How do you grip a surface where greasy side chains sit among acidic ones, and where much of the backbone runs through loops? A binder has to cover the hydrophobic groups without stranding nearby charges and backbone amides away from water. That is the problem posed by a site near the start of our target sequence, a DUF4417 domain-containing protein from Erysipelotrichaceae.

The target sequence is: MPGRELTIKKYNLDLYVPFETDGPFEMPVIKKTLHIPKELIGFNEAISSKNYQSGIHMFIDDYQFERIWNTPERYVNILKQYDCVLTPDFSLYMDMPRAMKVWNIYRSRLIGQYLQNLGICVIPTVSWAERETYTFCFDGIEPGGVVAISTIGCIKDEFARSIWKDGVDYMIDKLKPTAILIYGQSIEHDFNGTKVIYYKNKVIERARKHGRQRSEQWCQ

The starting design, an 88-residue helical minibinder, is: SERELRKLRAAMGVIRLYYEIKALLVRFFGFTADEARDIIRDVMTGRDTVESAARKLDRRSGGREPAATRRIARLLREALRQWAIYRA

Predicted starting complex, target first:
């Protein structure tokens, strides 16, 4: 394969559909779904699991799902078997250059659109950092559908929690979701009448095994 | 593989043709980038035809851009051909 074509494959440019984009950074569009998964398991478990009634989430360390970006075609047959797939949660660190934040949003959208075009039920994972990222981090998500977010890292860190709350309010106004899937412990917040469904972090579920009354509040 | 290379080249062809058509729509017909994308998307997804799109362009320019209209129509037909190869 010629060197130019190898470079194009490295960046997954052959997955890009130029006329199905949104915003000034040409984010690939993920079409809305109304689907709500009964339960979620992490992509790190998807290789060995047979719980195909579960949706797949990416609220895990980047290194555990980076292989989806590196060789997306290898995971299609595995992912097709599951109820749905949440898009990759590529990190948005506060100190990360703006261009790299844009790139990580773009990558998540591209993988999501690719999988959706193959007939997989795809739910967009929505993430943000500082308020400046709001100009692009919601692009490429068709409004009026189900979206997914996480409370990981926001429970004990008051600053992270305030950023989370502000972004949730903006997301609701911008995307008008029919439901918000929340992975992790609850944070007290006014979701302005939007349906919210909680899914347990696996580590937190182990810690709460003996307090089974509380687990009933998290997942419908 | 040879099939994989053929599909890769078709995908790159669609991207190249998309940006060429978009530039012509903006330059000669005064569309915004988003409007140009939507015009191309409608043809590529079958919601519009090349001939119907060309008639709309002719009306928008008042018949003053017949060469640009013909070039865009030809490029749209080629983009559709490349898209079909990619998706085969």
């Amino acid at each position: 394969m010629p060197g130019r074509e190898l470079t194009i494959k490295k960046y997954n440019l052959d997955l890009y559909v130029p006329f199905e984009t949104d915003g000034p950074f040409e984010m690939p569009v993920i079409k809305k779904t109304l689907h709500i998964p009964k339960e979620l398991i992490g992509f790190n478990e998807a290789i060995s699991s047979k719980n195909y009634q579960s949706g797949i989430h990416m609220f895990i360390d980047d290194y555990q799902f980076e292989r989806i970006w590196n060789t997306p075609e290898r995971y299609v047959n595995i992912l097709k078997q599951y109820d749905c797939v949440l898009t990759p949660d590529f990190s948005l660190y506060m100190d990360m250059p703006r261009a790299m934040k844009v790139w990580n949003i773009y990558r998540s959208r591209l993988i999501g659109q690719y999988l959706q075009n193959l007939g997989i039920c795809v739910i967009p994972t929505v993430s943000w950092a500082e308020r400046e990222t709001y100009t692009f981090c919601f692009d490429g998500i068709e409004p009026g559908g189900v979206v997914a977010i996480s409370t990981i890292g926001c429970i004990k860190d008051e600053f992270a929690r305030s950023i989370w709350k502000d972004g949730v309010d903006y997301m609701i106004d911008k995307l008008k979701p029919t439901a918000i899937l929340i992975y992790g412990q609850s944070i007290e917040h006014d979701f302005n009448g939007t349906k919210v469904i909680y899914y347990k972090n696996k580590v937190i579920e182990r810690a709460r095994k003996h307090g089974r009354q509380r687990s009933e509040q998290w997942c419908q | 593989s040879e099939r994989e290379l053929r599909k890769l080249r078709a995908a790159m062809g669609v991207i190249r043709l998309y940006y060429e058509i978009k530039a012509l729509l903006v330059r000669f017909f005064g569309f915004t980038a988003d409007e140009a994308r939507d015009i191309i998307r409608d043809v590529m997804t079958g919601r519009d035809t090349v001939e119907s799109a060309a008639r709309k362009l002719d009306r928008r320019s008042g018949g003053r851009e017949p060469a640009a209209t013909r070039r865009i129509a030809r490029l749209l037909r080629e983009a559709l051909r490349q898209w079909a190869i990619y998706r085969a």

Nothing here comes from an experiment: the structures and the effects on binding are all computed.

The binder's first helix lies along the target from Met1 to Phe19 and also reaches Glu26. Its second helix gathers around target Phe19, and its fourth meets target Asp14, Val17 and Phe19. At each step, a script makes substitutions in the current lead, the best design so far.

Step 1 is L8S+R9K+A11N+W83S, and this variant is predicted to bind the target worse than the starting design. Binder Leu8 lies against target Glu5, Lys9 and Asp14, whereas serine offers only a hydrogen bond to Asp14. Lysine at binder position 9 gives up the salt bridge to target Glu5, and Ser83 loses the tryptophan's contact with target Val17 and Phe19. Binder Asn11 does hydrogen-bond to the target backbone at Asp14 and Tyr16, but the new bonds apparently cannot repay the losses. The start remains the lead.

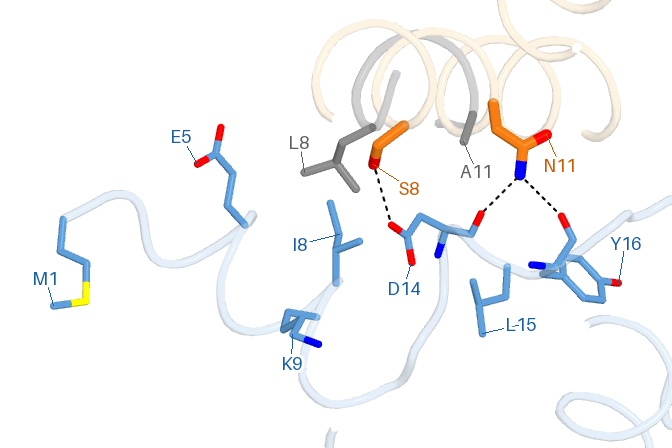
L8S and A11N near target Glu5, Lys9, Asp14 and Tyr16, with old side chains in gray, new ones in orange and target residues in blue. Here and below, any dashes link polar atoms that lie close in one sampled model; the text follows the consensus of the predictions, so the two can differ.

In step 2, as a result of R9K+I15H, predicted affinity is neither gained nor lost. The salt bridge to target Glu5 disappears again. Binder Ile15, in the first helix, touches target Leu13, Tyr16 and Pro18; histidine lets go of Leu13 but keeps the others and hydrogen-bonds to the Tyr16 backbone. The substitutions may each be harmless, or they may cancel. Neither is kept.

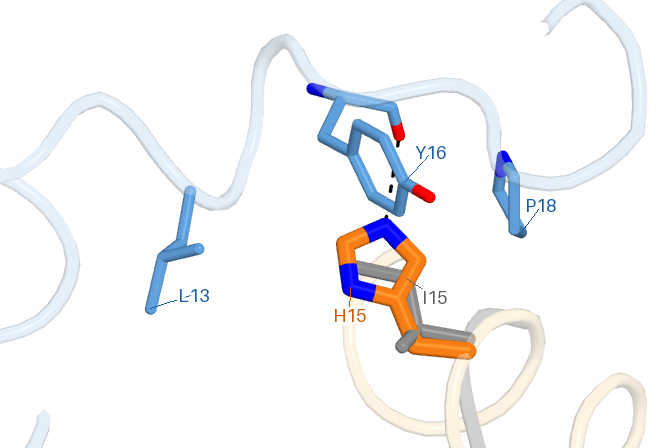
I15H beside target Leu13, Tyr16 and Pro18.

In step 3, the binder bearing T45R+R87Q is predicted to engage the target more tightly than the current lead does. Thr45, in the binder's second helix, only grazes target Phe19 and Glu20. Arginine is long enough to lie against both and form a salt bridge with Glu20, although this brings it near the positive charge of target Lys31. Binder position 87 has no lasting contact before or after, so Arg45 is the likelier cause, though it is not tested alone. Both substitutions carry forward.

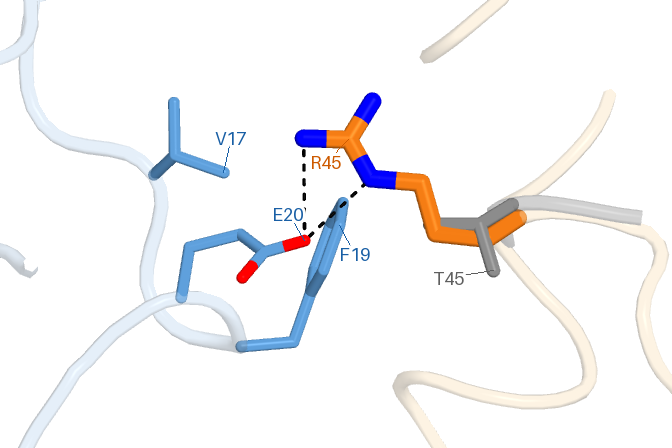
T45R with target Val17, Phe19 and Glu20.

The step 4 mutant, L8Y+R9F+I15V+R45K, is expected to bind far less avidly than the current lead. Binder Tyr8 touches only target Asp14, where leucine also reaches Glu5, Ile8 and Lys9. Binder Phe9 cannot form the salt bridge to target Glu5, and the smaller Val15 retains only target Pro18. Binder Lys45 still pairs with target Glu20 but no longer rests on Phe19. Contact thins along the whole site, which probably explains the large drop, and the variant is discarded.

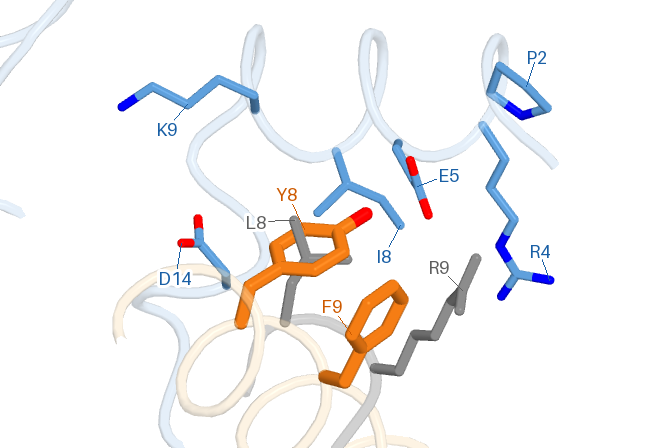
L8Y and R9F with target Glu5, Ile8, Lys9 and Asp14.

Following Y19M+M44W in step 5, predicted binding is sharply reduced. The variant has no reliable modelled position on the target, so only the old contacts can guide us. Binder Tyr19 hydrogen-bonds to target Tyr16 and Glu26, a job methionine is poorly equipped for. Binder Met44 sits against target Phe19, where tryptophan may be too bulky. Either could be responsible, and the lead stands.

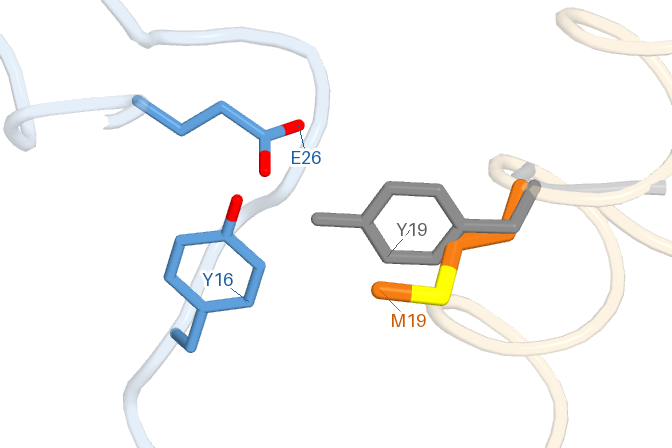
Y19M near target Tyr16 and Glu26, with the variant laid onto the earlier design's pose.

Step 6's E65Q+T69I variant is predicted to bind about as well as the current lead. Binder position 65 is in a loop and 69 is in the fourth helix, and neither holds on to the target before or after. Binder Tyr19 picks up some packing against target Tyr16, to no evident benefit. The pair is set aside.

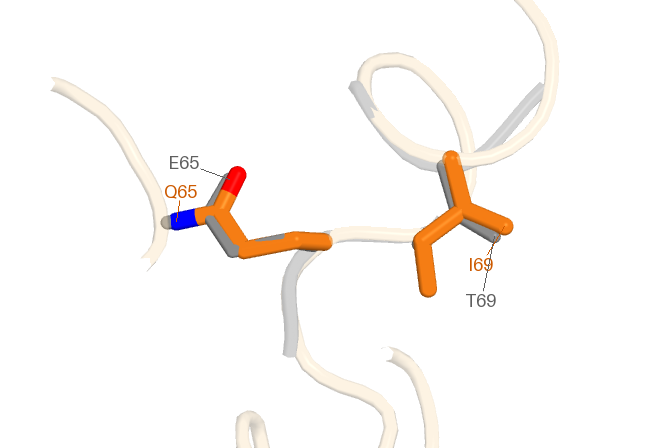
E65Q and T69I, with no target residue close enough to draw.

As a result of L5E+Y18E+K22E+I40M in step 7, much of the predicted affinity is lost, and the bound arrangement becomes uncertain. In the lead, binder Leu5 touches target Pro2 and Glu5, Tyr18 covers target Pro18 and Phe19, and Lys22 pairs with target Glu26. Binder Ile40 only skims target Phe19. The glutamates plausibly remove packing while pushing negative charge toward an already acidic surface. None of this is kept.

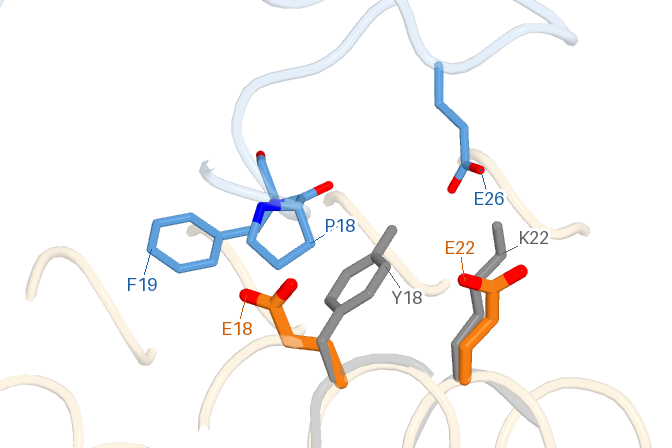
Y18E and K22E superimposed on the earlier design's pose, near target Pro18, Phe19 and Glu26.

In step 8, the binder bearing L8M+R27E+T49S+E65Q is computed to engage the target more tightly than the current lead does. Only position 8 is at the interface, where methionine touches the same target residues as leucine: Glu5, Ile8, Lys9 and Asp14. Its flexible, unbranched chain may fit them more comfortably. Binder Tyr19 also settles against target Tyr16, but that brings no gain in step 6, so the contacts do not really explain the result. All four substitutions enter the lead.

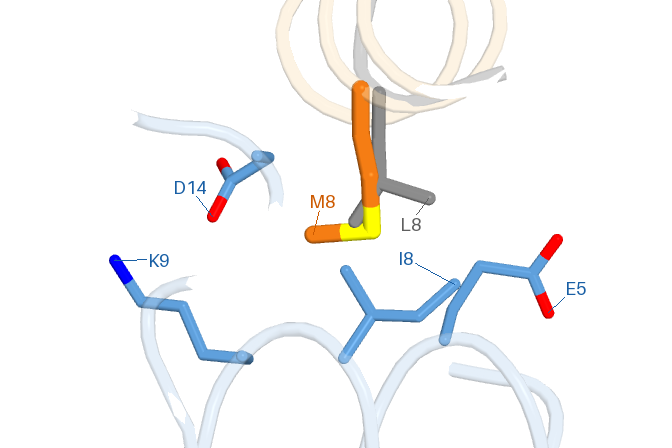
L8M among target Glu5, Ile8, Lys9 and Asp14.

The R60H+T69I mutant of step 9 is expected to bind much as the current lead does. These positions, in the binder's third and fourth helices, stay out of regular contact with the target whichever side chain they carry. The lead is unchanged.

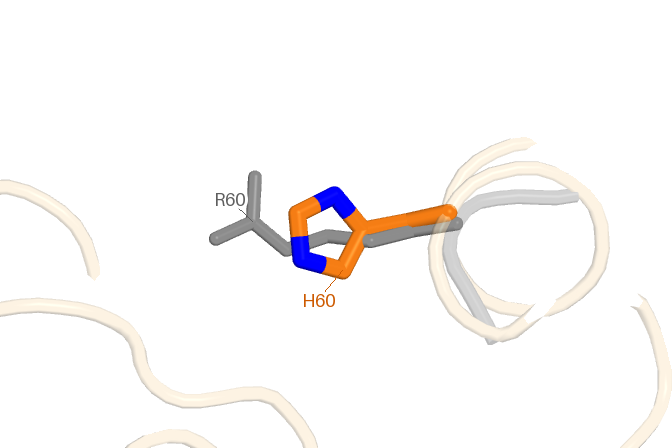
R60H, with no target residue near enough to appear.

Following M12E+I15L+K22H+R41K in step 10, modelled binding is greatly reduced, and no trustworthy complex emerges. Binder Met12 normally lies against target Ile8 and Leu13, an unfriendly setting for glutamate. Histidine, mostly uncharged, is a doubtful replacement for binder Lys22 opposite target Glu26. The milder swaps could also disturb binder Ile15's fit around target Pro18, or Arg41's against target Phe19 and Glu20. The blame cannot be divided, and the set is dropped.

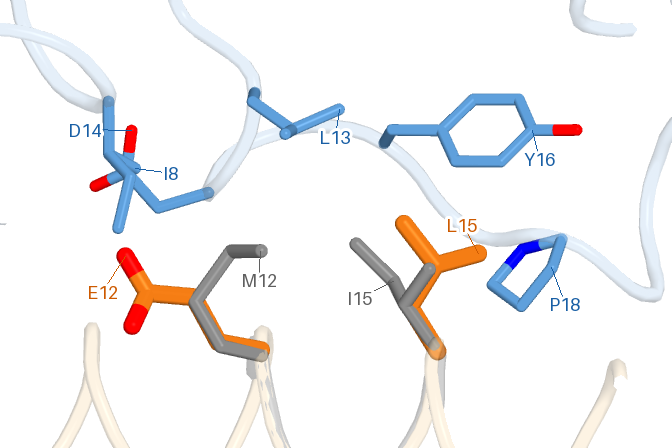
I15L and M12E overlaid on the earlier design's pose, with target Ile8, Leu13, Tyr16 and Pro18.

Step 11's R9K+A11R variant is predicted to bind the target worse. Binder Ala11 simply touches target Asp14, while arginine adds hydrogen bonds to the target backbone at Asp14, Leu15 and Tyr16. However, the salt bridge to target Glu5 goes, binder Tyr86 loses its bond to the target Asp14 backbone, and binder Val14 leaves target Pro18. Tyr86 loses the same bond in step 1, so larger residues at position 11 may compete with it. The lead stays.

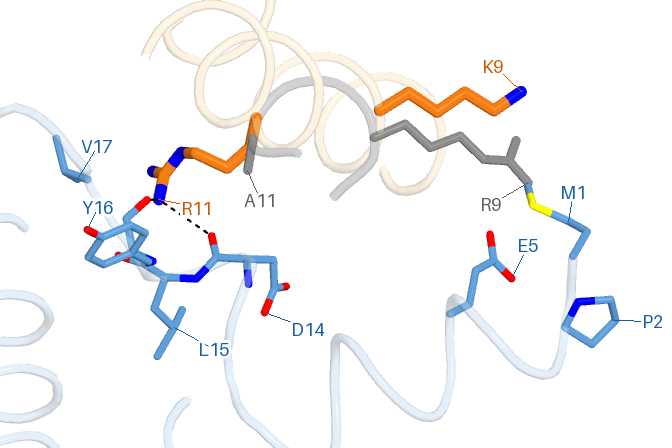
A11R and R9K with target Glu5, Asp14, Leu15 and Tyr16.

As a result of A53V+Y86R in step 12, predicted affinity is gained. In the binder's fourth helix, Tyr86 hydrogen-bonds to the target backbone at Asp14; arginine bonds to the backbone at Leu15 and Tyr16 instead. Its broad, donor-rich tip suits exposed carbonyls, and its charge may help near an acidic site. Binder position 53, in the third helix, is away from the interface, though an indirect contribution from valine cannot be excluded. Both join the lead.

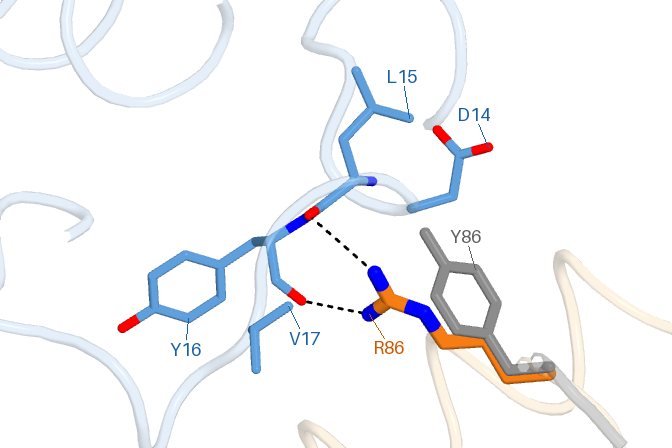
Y86R beside target Asp14, Leu15, Tyr16 and Val17.

In step 13, the binder bearing R9Y+R37S+R45Y+W83M is predicted to engage the target far less tightly than the current lead does. Its placement is too uncertain to read new contacts from. It lacks the arginines that pair with target Glu5 and Glu20, and it reshapes the cradle that binder Arg37, Arg45 and Trp83 help form around target Phe19. Charge pairing and packing probably suffer together, and the variant goes no further.

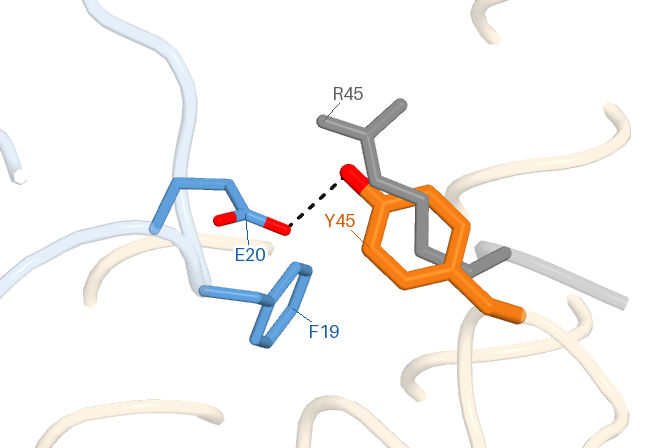
R45Y with target Phe19 and Glu20.

The M8H+Y19V mutant of step 14 is expected to bind far less avidly than the current lead. Binder His8 keeps target Ile8 and Asp14 but loses Glu5 and Lys9, and the neighbouring binder Arg9 loses its salt bridge. Binder Val19, short and without a hydroxyl, gives up the tyrosine's packing and hydrogen bonds with target Tyr16 and Glu26. The first helix appears to loosen at both ends of its contact surface, and the lead is retained.

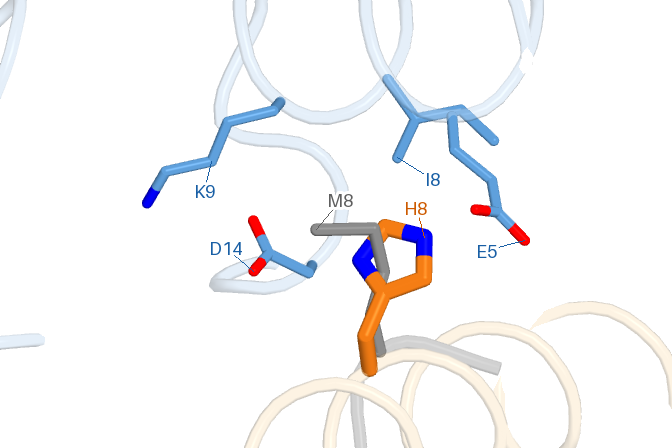
M8H with target Glu5, Ile8, Lys9 and Asp14.

Following M8L+I15R in step 15, computed binding is strongly reduced. Binder Leu8 misses target Ile8. Binder Arg15 still touches target Tyr16 and finds the Leu13 backbone, but loses isoleucine's packing against Leu13 and Pro18. Binder Met12 and Arg45 lose packing too. Since earlier leads carry Leu8, Arg15 is the stronger suspect, perhaps because it abandons target Pro18, which histidine keeps in step 2. Neither substitution is adopted.

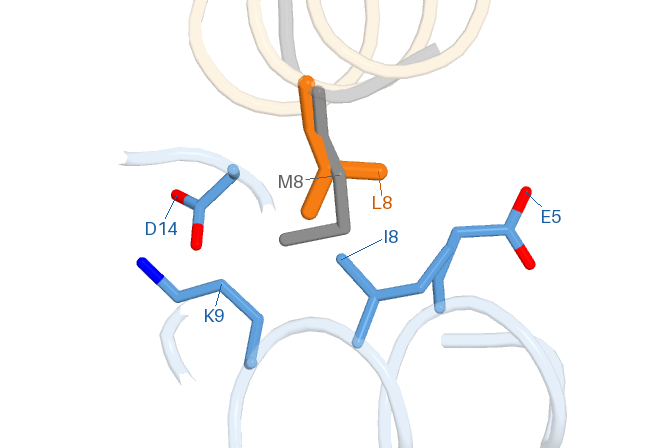
M8L beside target Glu5, Ile8, Lys9 and Asp14.

Step 16's Y18L+R41P variant is predicted to bind the target far worse. Binder Leu18 still meets target Pro18 and Phe19, while Pro41 keeps target Phe19 but loses Glu20. Elsewhere, binder Arg37 comes off target Phe19, and binder Tyr19 loses its hydrogen bond to target Tyr16 and its packing against Glu26. Proline lacks the backbone NH that a helix relies on and may distort the second helix, though the lost aromatic ring could matter too. The lead holds.

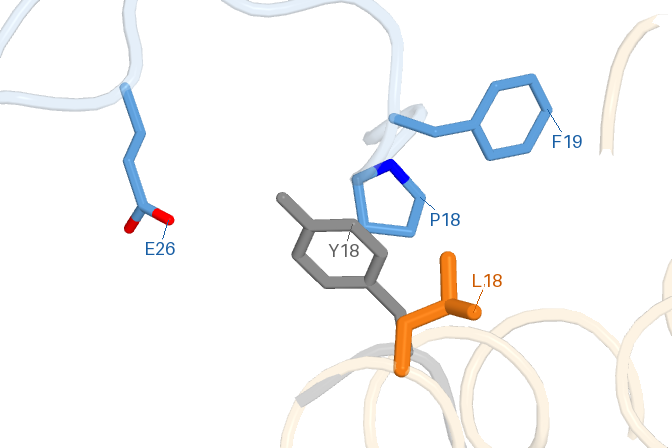
Y18L with target Pro18, Phe19 and Glu26.

As a result of V14Y+R37Y in step 17, a great deal of predicted affinity is lost, leaving no dependable picture of the complex. In the lead, binder Val14 rests against target Pro18, and binder Arg37 against target Phe19. Rigid tyrosine rings may crowd this loop, and losing a positive charge is unlikely to help. The pair is rejected.

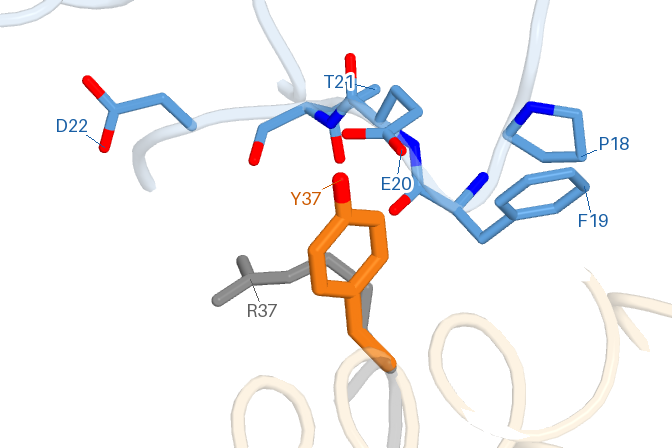
R37Y placed on the earlier design's pose, near target Pro18, Phe19, Glu20, Thr21 and Asp22.

In step 18, the binder bearing M8L+E27R+R45E+R71E is predicted to engage the target less tightly than the current lead does. Binder Leu8 keeps methionine's partners here, and positions 27 and 71 remain off the interface. Binder Glu45 still touches target Phe19, but puts a negative charge beside target Glu20 where arginine forms a salt bridge. That reversal is the most plausible cause, and the lead is unchanged.

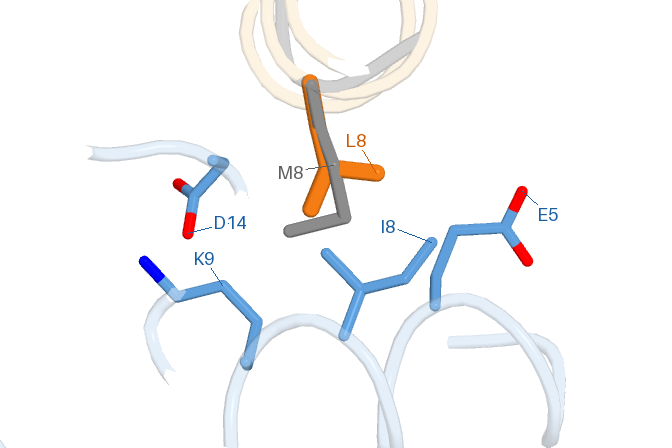
M8L near target Glu5, Ile8, Lys9 and Asp14.

The best design overall is the lead from step 12. It carries L8M+R27E+T45R+T49S+A53V+E65Q+Y86R+R87Q, has a confidently modelled interface, and is predicted to bind far better than the start.

Its sequence is: SERELRKMRAAMGVIRLYYEIKALLVEFFGFTADEARDIIRDVMRGRDSVESVARKLDRRSGGRQPAATRRIARLLREALRQWAIRQA

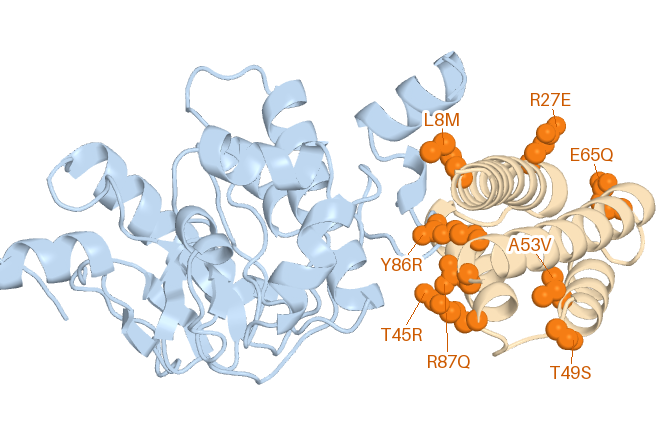
The whole final complex, with the target in pale blue, the binder in pale orange and side chains that differ from the start as orange spheres.

So what does this target want? Along the binder's first helix, the predictions favor moderately sized hydrophobic residues: Met8 and Met12 around target Ile8 and Leu13, and Val14 and Ile15 at target Pro18, with a small Ala11 between them. They also favor enclosing target Phe19 with binder Tyr18, Arg37, Arg41, Met44, Arg45 and Trp83.

Around that packing, they favor polar groups with specific partners: binder Tyr19 for target Tyr16 and Glu26, Lys22 for target Glu26, Arg45 for target Glu20, and Arg86 for the target backbone at Leu15 and Tyr16. Binder Arg9 pairs with target Glu5, although one variant loses that bridge at no net predicted cost.

Because substitutions always come in groups here, these individual preferences are inferences. Taken together, the predictions argue against placing acids opposite the target's acids, putting proline in the second helix, crowding the target's Pro18 and Phe19 with new aromatic rings, or giving up broad packing for extra hydrogen bonds.